Designing a minibinder against ribosomal protein bL9

Target, large ribosomal subunit protein bL9: MEVILLESIGKLGKLGDKVSVKGGFGRNYLVPQGKAVPATGDNVARFEERRAELEKAAADKLAAAQARAEQLNDLELSVVAKAGDEGKLFGSIGTRDIADAISGAGIAVEKSEVRLPAGVIRTIGEFDITVQLHPEVSAHLKLIVVAE

Starting binder, 81 residues: GETPEERRRRRRIPMVYAIVAIRNGINVLLNPIKVAIANRIRKVKDGEKQRRLMRLLEAIFKAIRKPVRKIFDALIRKAFQ

Predicted structure:
């Protein structure tokens, strides 16, 4: 039987592929599990409409991430922190603090999007911050920590 | 009473926050302008020209931000004097 895949299934195919499978596998596994639909004319038409929607949504997500990256790239953002001897912070600045600082500057960023490859910040100074906005899009900005 | 160090800190803290707020405000004001220009550049059909224009945009905004950073760094150092 021929089916249209609703998700990527290993060596069988990718989302949207029309593949021929053994009837038992299609009827007793793929279709009941919601992993495929029979490749009838109605299902083919419905899938092509849904595929266009999914591709558009993916393109819109990518475009939105690129626009956000343009706002963030080469941005220099300063934050004030309590510091003691020789510039050591009393606490630390982590991904949440950085996301809050960027969002406070008017650019919405989630904690989960902020990357700190060297770990939390414990001193005053200048630090390179990576914001991962999309699997294919990242932005790089500078965070400047100034003593109170 | 207040020690000399405590008085200096009391005077310094508002200045540091004001300096930082102004610098961040300048950077935030510049971002929408950069984004608007970048969006127009993304519509350029010639890929070579588009890449040249994007590099030029990045260079111009770096050139604007560099002296602004230098001035505010100097103001912060002065606040700690």
């Amino acid at each position: 039987m021929e089916v249209i895949l609703l998700e990527s299934i290993g060596k069988l195919g990718k989302l949207g592929d029309k593949v021929s499978v053994k009837g038992g596998f299609g009827r007793n596994y793929l279709v009941p599990q919601g992993k495929a639909v029979p490749a009838t004319g109605d299902n083919v038409a419905r899938f092509e409409e849904r595929r266009a929607e999914l591709e558009k949504a993916a393109a819109d997500k990518l475009a939105a991430a690129q626009a956000r990256a343009e706002q963030l790239n080469d941005l220099e953002l300063s934050v004030v922190a309590k510091a003691g001897d020789e510039g050591k912070l009393f606490g630390s600045i982590g991904t949440r603090d950085i996301a809050d600082a960027i969002s406070g500057a008017g650019i919405a960023v989630e904690k989960s999007e902020v990357r700190l490859p060297a770990g939390v910040i414990r001193t005053i100074g200048e630090f390179d911050i990576t914001v991962q906005l999309h699997p294919e899009v990242s932005a790089h900005l500078k965070l400047i920590v100034v003593a109170e | 009473g207040e020690t000399p160090e405590e008085r200096r800190r009391r005077r310094r803290i508002p200045m540091v926050y004001a300096i930082v707020a102004i610098r961040n405000g300048i950077n935030v004001l510049l971002n929408p302008i950069k984004v608007a220009i970048a969006n127009r550049i993304r519509k350029v059909k010639d890929g070579e020209k588009q890449r040249r224009l994007m590099r030029l945009l990045e260079a111009i905004f770096k050139a604007i931000r560099k002296p602004v950073r230098k001035i505010f760094d100097a103001l912060i150092r002065k606040a700690f004097q």

The site on the target runs from a helix bearing E70 and Q71, through a loop at N73 to L75, into a strand from E76 to V80. Nearby lie the target's A105, I107, E126 and its last residues, K142 to E148. It is an acidic surface with small hydrophobic patches and exposed backbone. The binder lays helix 1 along it, and helix 2 adds contacts from the side.

All structures and binding outcomes here are computed, not measured. Each step edits the working design, the best so far, and is compared with it.

Step 1. Under R9->W, N24->E and N31->F, the predicted affinity falls sharply. In helix 1, R9 forms a salt bridge with target E148, while N24 and N31 hydrogen-bond to the backbone of target S78 and Q71. The variant has no reliable bound structure. Each edit removes a polar partner, so the loss cannot be pinned on one, and all are dropped.

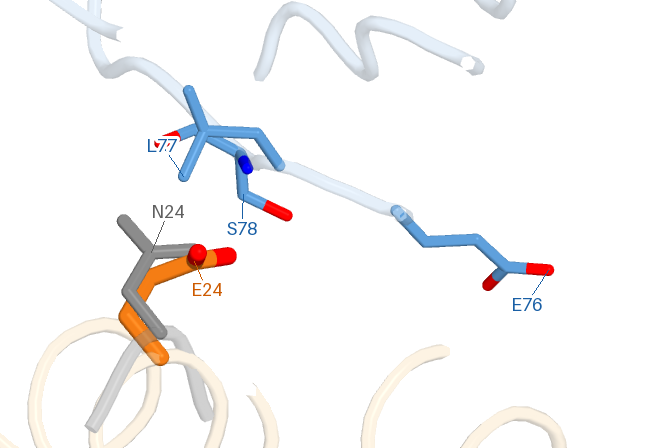
N24->E laid onto the earlier pose near target E76, L77 and S78, with the old side chain gray, the new one orange and target residues blue. Throughout, dashed lines are the polar contacts of just the one model drawn; some don't hold up in repeat predictions, and the text doesn't count them.

Step 2. The Y17->K variant loses much of its predicted affinity. The helix 1 tyrosine rests against target V80 and E148 and hydrogen-bonds to the latter. Lysine might seem a good match for that glutamate, yet no dependable complex emerges. The position probably needs a hydrophobic surface against target V80, which lysine supplies poorly. Y17 stays.

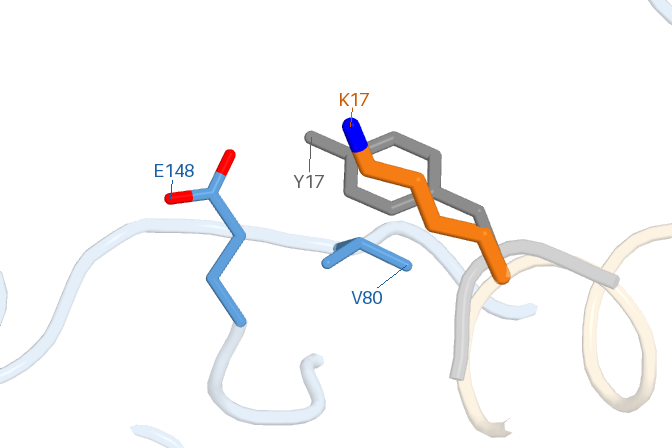
Y17->K beside target V80 and E148.

Step 3. If the binder is edited by N31->E alone, it is expected to bind far less strongly. The bond from N31 to the backbone of target Q71 gives way to a complex that cannot be placed with confidence. Asparagine can donate a hydrogen bond to a backbone carbonyl, and neither glutamate nor the phenylalanine of step 1 can, which may explain both results. N31 stays.

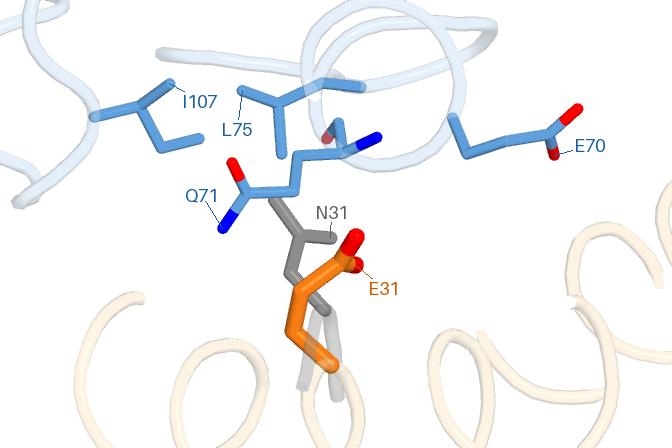
N31->E laid onto the earlier pose near target E70, Q71, L75 and I107.

Step 4. Carrying A38->G, R69->K and F80->M, the binder is predicted to attach far less firmly. Beforehand, A38 touches target E70. In helix 2, R69 pairs with target E76 and E126 and lies against target I144, while F80 meets target A147. The variant finds no convincing pose. Glycine may weaken helix 1, or lysine may lack arginine's reach, but the causes are not separated. None is kept.

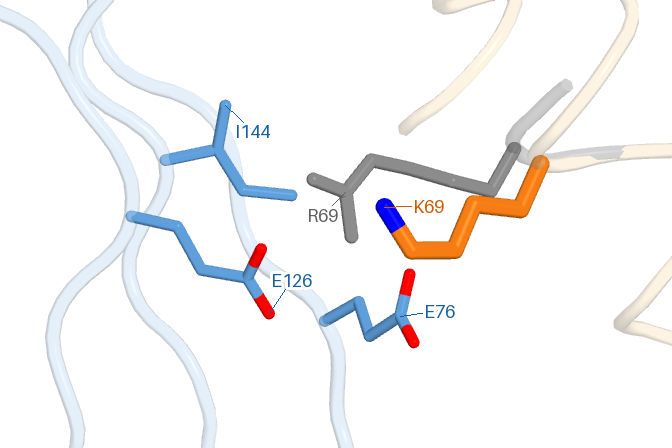
R69->K laid onto the earlier pose near target E76, E126 and I144.

Step 5. Modelled engagement of the target by the variant with V35->F, I76->V and F80->I is about unchanged. F35 keeps the valine's contact with target E70 but not with Q71, and the smaller helix 2 residues let go of target V146 and A147. Meanwhile binder V28 reaches target L75 and I107, and binder N31 bonds to the backbone of target N73. Gains may offset losses, or the lost contacts may matter little. The working design stands.

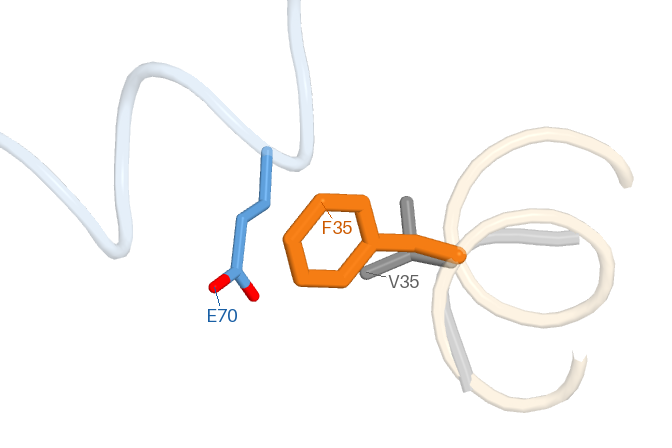
V35->F beside target E70, with the old binder laid onto the new pose.

Step 6. Under N39->Q, R42->K and F80->Q, the predicted affinity moves upward. In helix 1, the longer Q39 hydrogen-bonds to target E70, where asparagine made no lasting contact, and K42 preserves the salt bridge to that same glutamate. Q80 replaces packing on target A147 with a bond to its backbone. Binder R12 and I76 lose their contacts with target E148 and V146. The new hydrogen bonds plausibly outweigh these losses, though no edit is isolated. All three enter the working design.

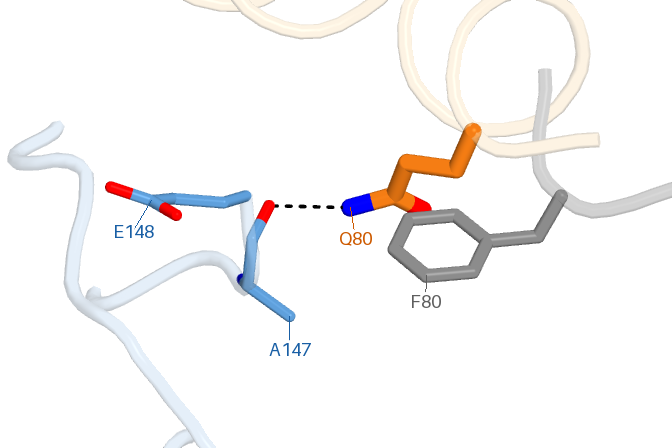
F80->Q beside target A147 and E148.

Step 7. The variant with V20->N, V35->N and Q39->Y roughly keeps its predicted affinity. N20 still lies against target S78 and V80 and adds hydrogen bonds to the serine, while N35 adds one to the backbone of target E70. Against that, Y39 loses hold of target E70, binder R23 loses its salt bridge with target E76, and binder V28 leaves target A105. The exchange appears even, and it is not carried forward.

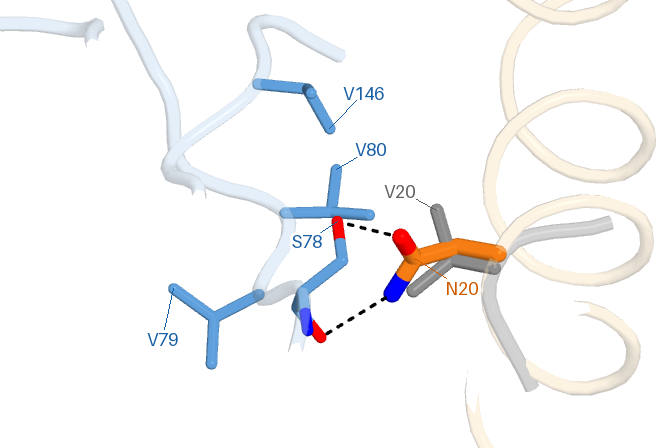
V20->N near target S78, V79, V80 and V146.

Step 8. If the binder is edited by V20->L, V28->S and Q39->N, it is expected to bind much less strongly. V20 sits against target S78 and V80, V28 against target A105 and I107, and Q39 bonds to target E70. No trustworthy pose remains. Since the starting binder docks with N39, suspicion falls more on leucine crowding the strand or serine giving up a hydrophobic contact. The edits are discarded.

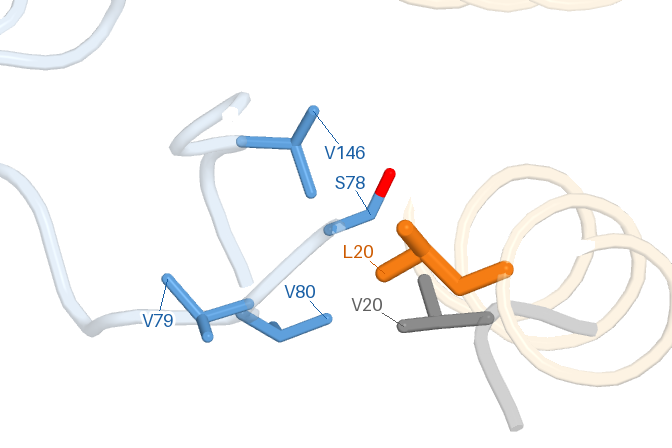
V20->L near target S78, V79, V80 and V146.

Step 9. Carrying K49->L, the binder is predicted to attach about as firmly. This helix 2 position makes no sustained contact with the target as either residue, which probably explains the indifference. K49 stays.

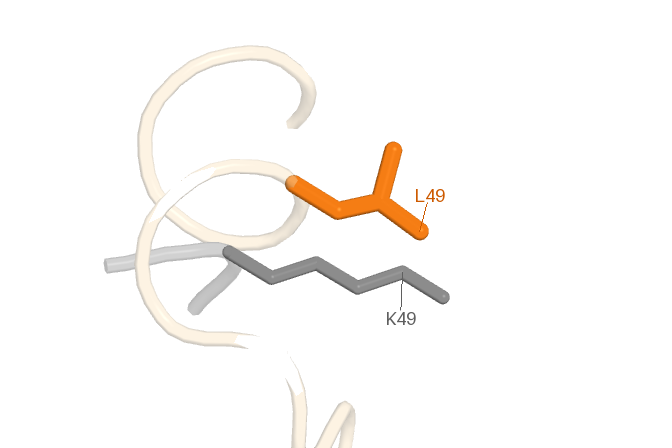
K49->L, with no target residue close enough to draw.

Step 10. Modelled engagement by the P32->L variant intensifies. The proline has no stable target contact, whereas leucine leans on target Q71, and neighboring binder N31 gains a bond to the backbone of target N73. Proline lacks the backbone NH that a helix uses, so replacing it may also regularize helix 1 beside the important N31. L32 joins the working design.

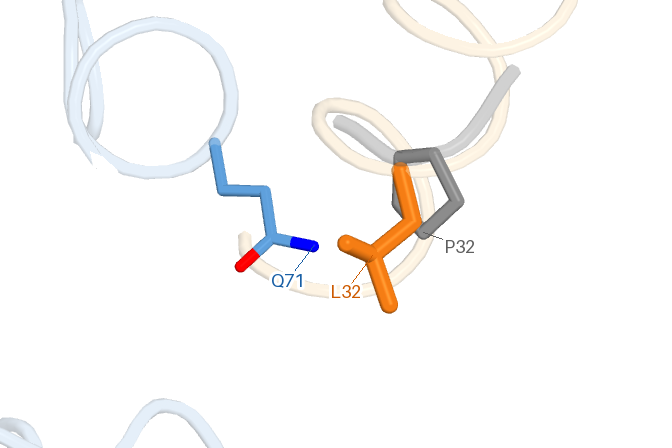
P32->L beside target Q71.

Step 11. Under Y17->I, Q39->T and R69->E, the predicted affinity moves downward. I17 holds on to target V80 but loses E148, and T39 no longer reaches target E70. E69 gives up the salt bridges with target E76 and E126 and the packing on I144, and it sets a negative charge near target E76. That repulsion is a likely contributor, though not isolated. The complex still forms, unlike with K17, which fits a hydrophobic need at binder position 17. None is kept.

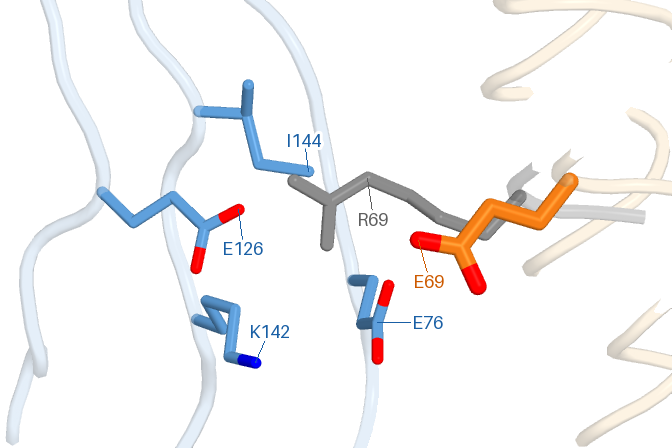
R69->E near target E76, E126, K142 and I144.

Step 12. The variant with N27->T, L32->E and E58->Q keeps about the same predicted affinity. T27 only grazes target L75 and E76, where asparagine bonded to the E76 backbone, and E32 leaves target Q71. The links from binder N31 to target N73 and from binder R69 to target E76 also go. In helix 2, Q58 removes a negative charge near target D74, which may compensate. It is also possible that step 10 owes more to losing proline than to gaining leucine. The working design stands.

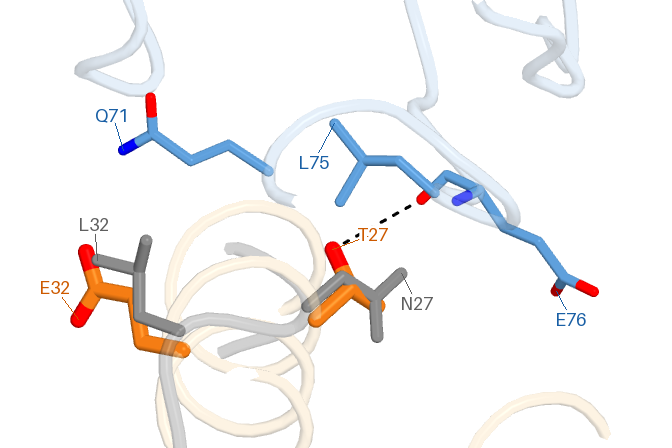
N27->T and L32->E near target Q71, L75 and E76.

Step 13. If the binder is edited by V44->I, it is expected to bind about as strongly. The residue lies in the loop between the helices, and neither side chain engages the target, so the extra carbon presumably has little to do. V44 stays.

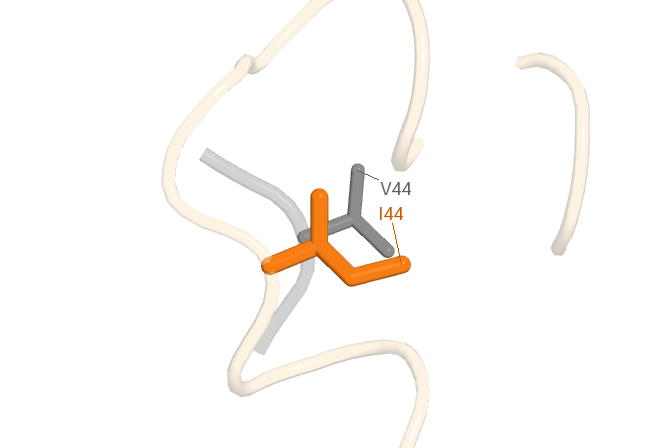
V44->I, with no target residue close enough to draw.

Step 14. Carrying V16->D, V28->I and K42->L, the binder is predicted to attach far less firmly. D16 hardly reaches target V80, which the valine covered, and binder I13 comes away from target E148. L42 loses the salt bridge with target E70. I28 keeps the valine's contacts with target L75, A105 and I107, so the other two edits are likelier causes, and both make the binder more negative against an acidic site. All are dropped.

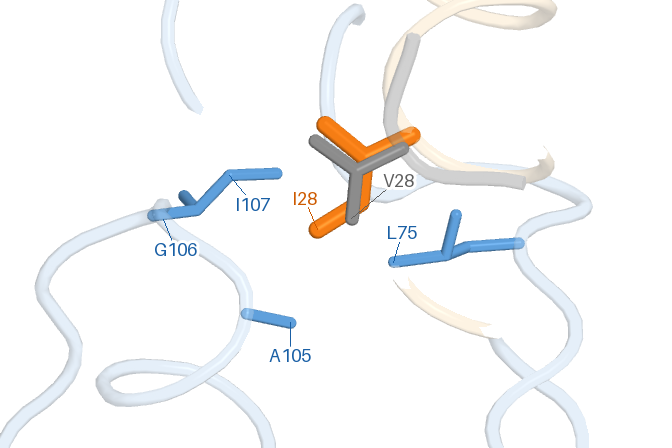
V28->I near target L75, A105, G106 and I107.

Step 15. Modelled engagement by the variant with P14->A, V35->A and E58->K intensifies. A14 removes another proline from helix 1 without touching the target, and the smaller A35 still meets target E70 and Q71. K58 makes no steady contact but ends the like-charge encounter with target D74. Binder K34 and R65 gain bonds to the backbone of target N73 and D74, although binder Y17 stops packing on target E148 and binder R69 parts from target E76. Less repulsion and a more regular helix may together let the binder settle against the loop. All three enter the working design.

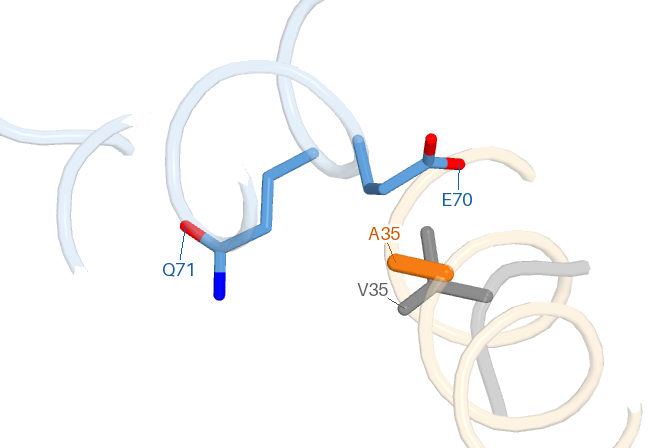
V35->A beside target E70 and Q71.

Step 16. Under I13->V, the predicted affinity scarcely moves. The shorter helix 1 side chain still rests on target E148, and binder Y17 resumes packing there. Either branched residue seems adequate, and I13 stays.

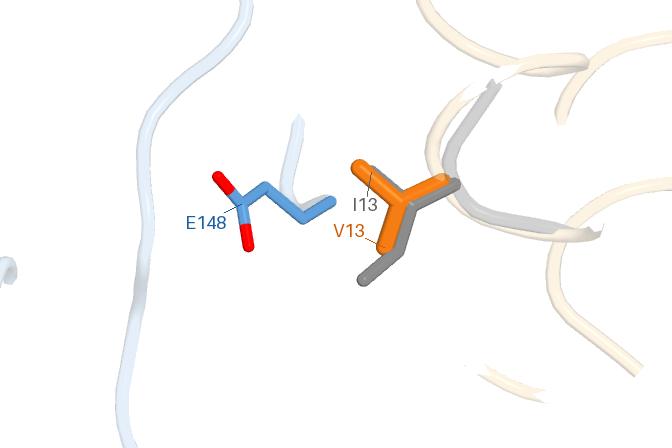
I13->V beside target E148.

Step 17. The A38->Q variant essentially keeps its predicted affinity. Both residues only brush target E70. Elsewhere, binder Q39 and R69 regain their links to target E70 and E76, while binder R65 loses its hold on target D74. These shifts may cancel, and A38 stays.

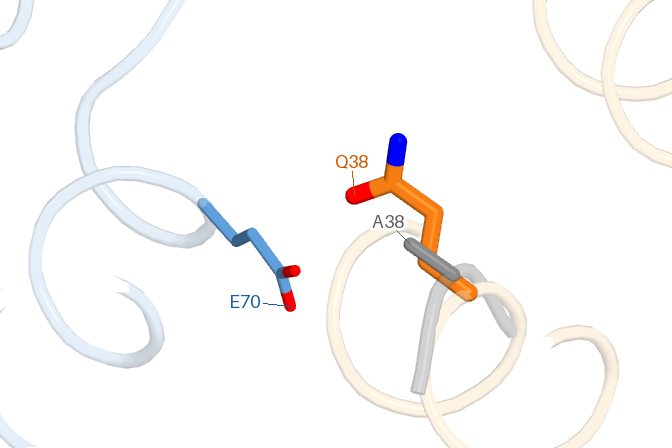
A38->Q beside target E70.

Step 18. If the binder is edited by K42->R, it is expected to bind about as strongly. Arginine loses lysine's packing against target E70 but keeps the salt bridge. The charge seems to matter more than which residue carries it, suggesting that the gain in step 6 comes from the other edits. K42 stays.

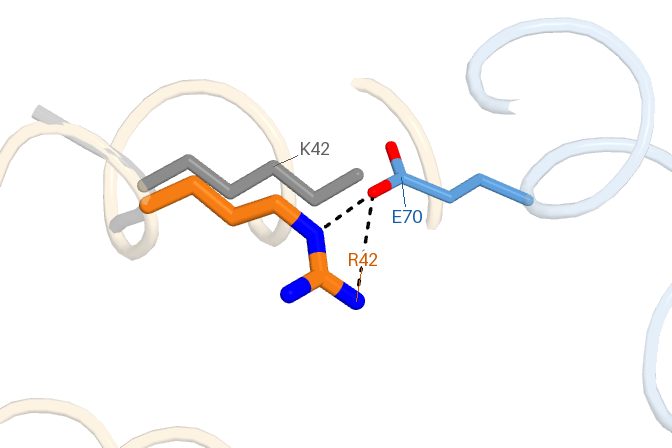
K42->R beside target E70.

The best design is the one from step 15, which carries P14->A, P32->L, V35->A, N39->Q, R42->K, E58->K and F80->Q. It has a confidently modelled interface and is predicted to bind far better than the start.

Final binder: GETPEERRRRRRIAMVYAIVAIRNGINVLLNLIKAAIAQRIKKVKDGEKQRRLMRLLKAIFKAIRKPVRKIFDALIRKAQQ

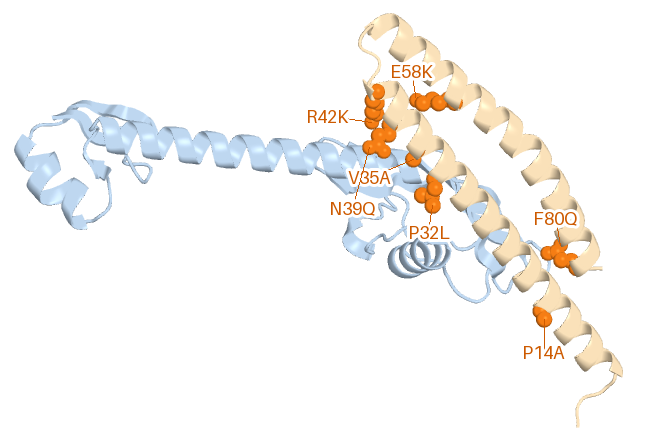
The whole final complex, with the target pale blue, the binder pale orange and side chains that differ from the start as orange spheres.

The predictions favor a binder that lines the target's exposed backbone with hydrogen-bonding side chains. Asparagine at binder position 31, facing target Q71 and N73, has the most direct support. Binder N24, N27, K34, R65 and Q80 make further backbone bonds, though N27 appears replaceable. They also favor hydrophobic cover for target V80, supplied by binder V16, Y17 and V20, with Y17 the best established and asparagine tolerated at 20. Binder V28 fills the patch at target A105 and I107.

Around the acidic residues, the predictions favor lysine or arginine at binder position 42 for target E70, and the best design keeps R23 for target E76 and R69 for target E126. They lean toward a helix 1 without proline at 32, and perhaps at 14, while binder positions 13, 35, 44 and 49 accept the changes tried. The clearest things to avoid are lysine at binder position 17 and glutamate at 31. Evidence from combined edits also argues against acidic residues at binder positions 16, 58 and 69, and against removing the positive charge at 42.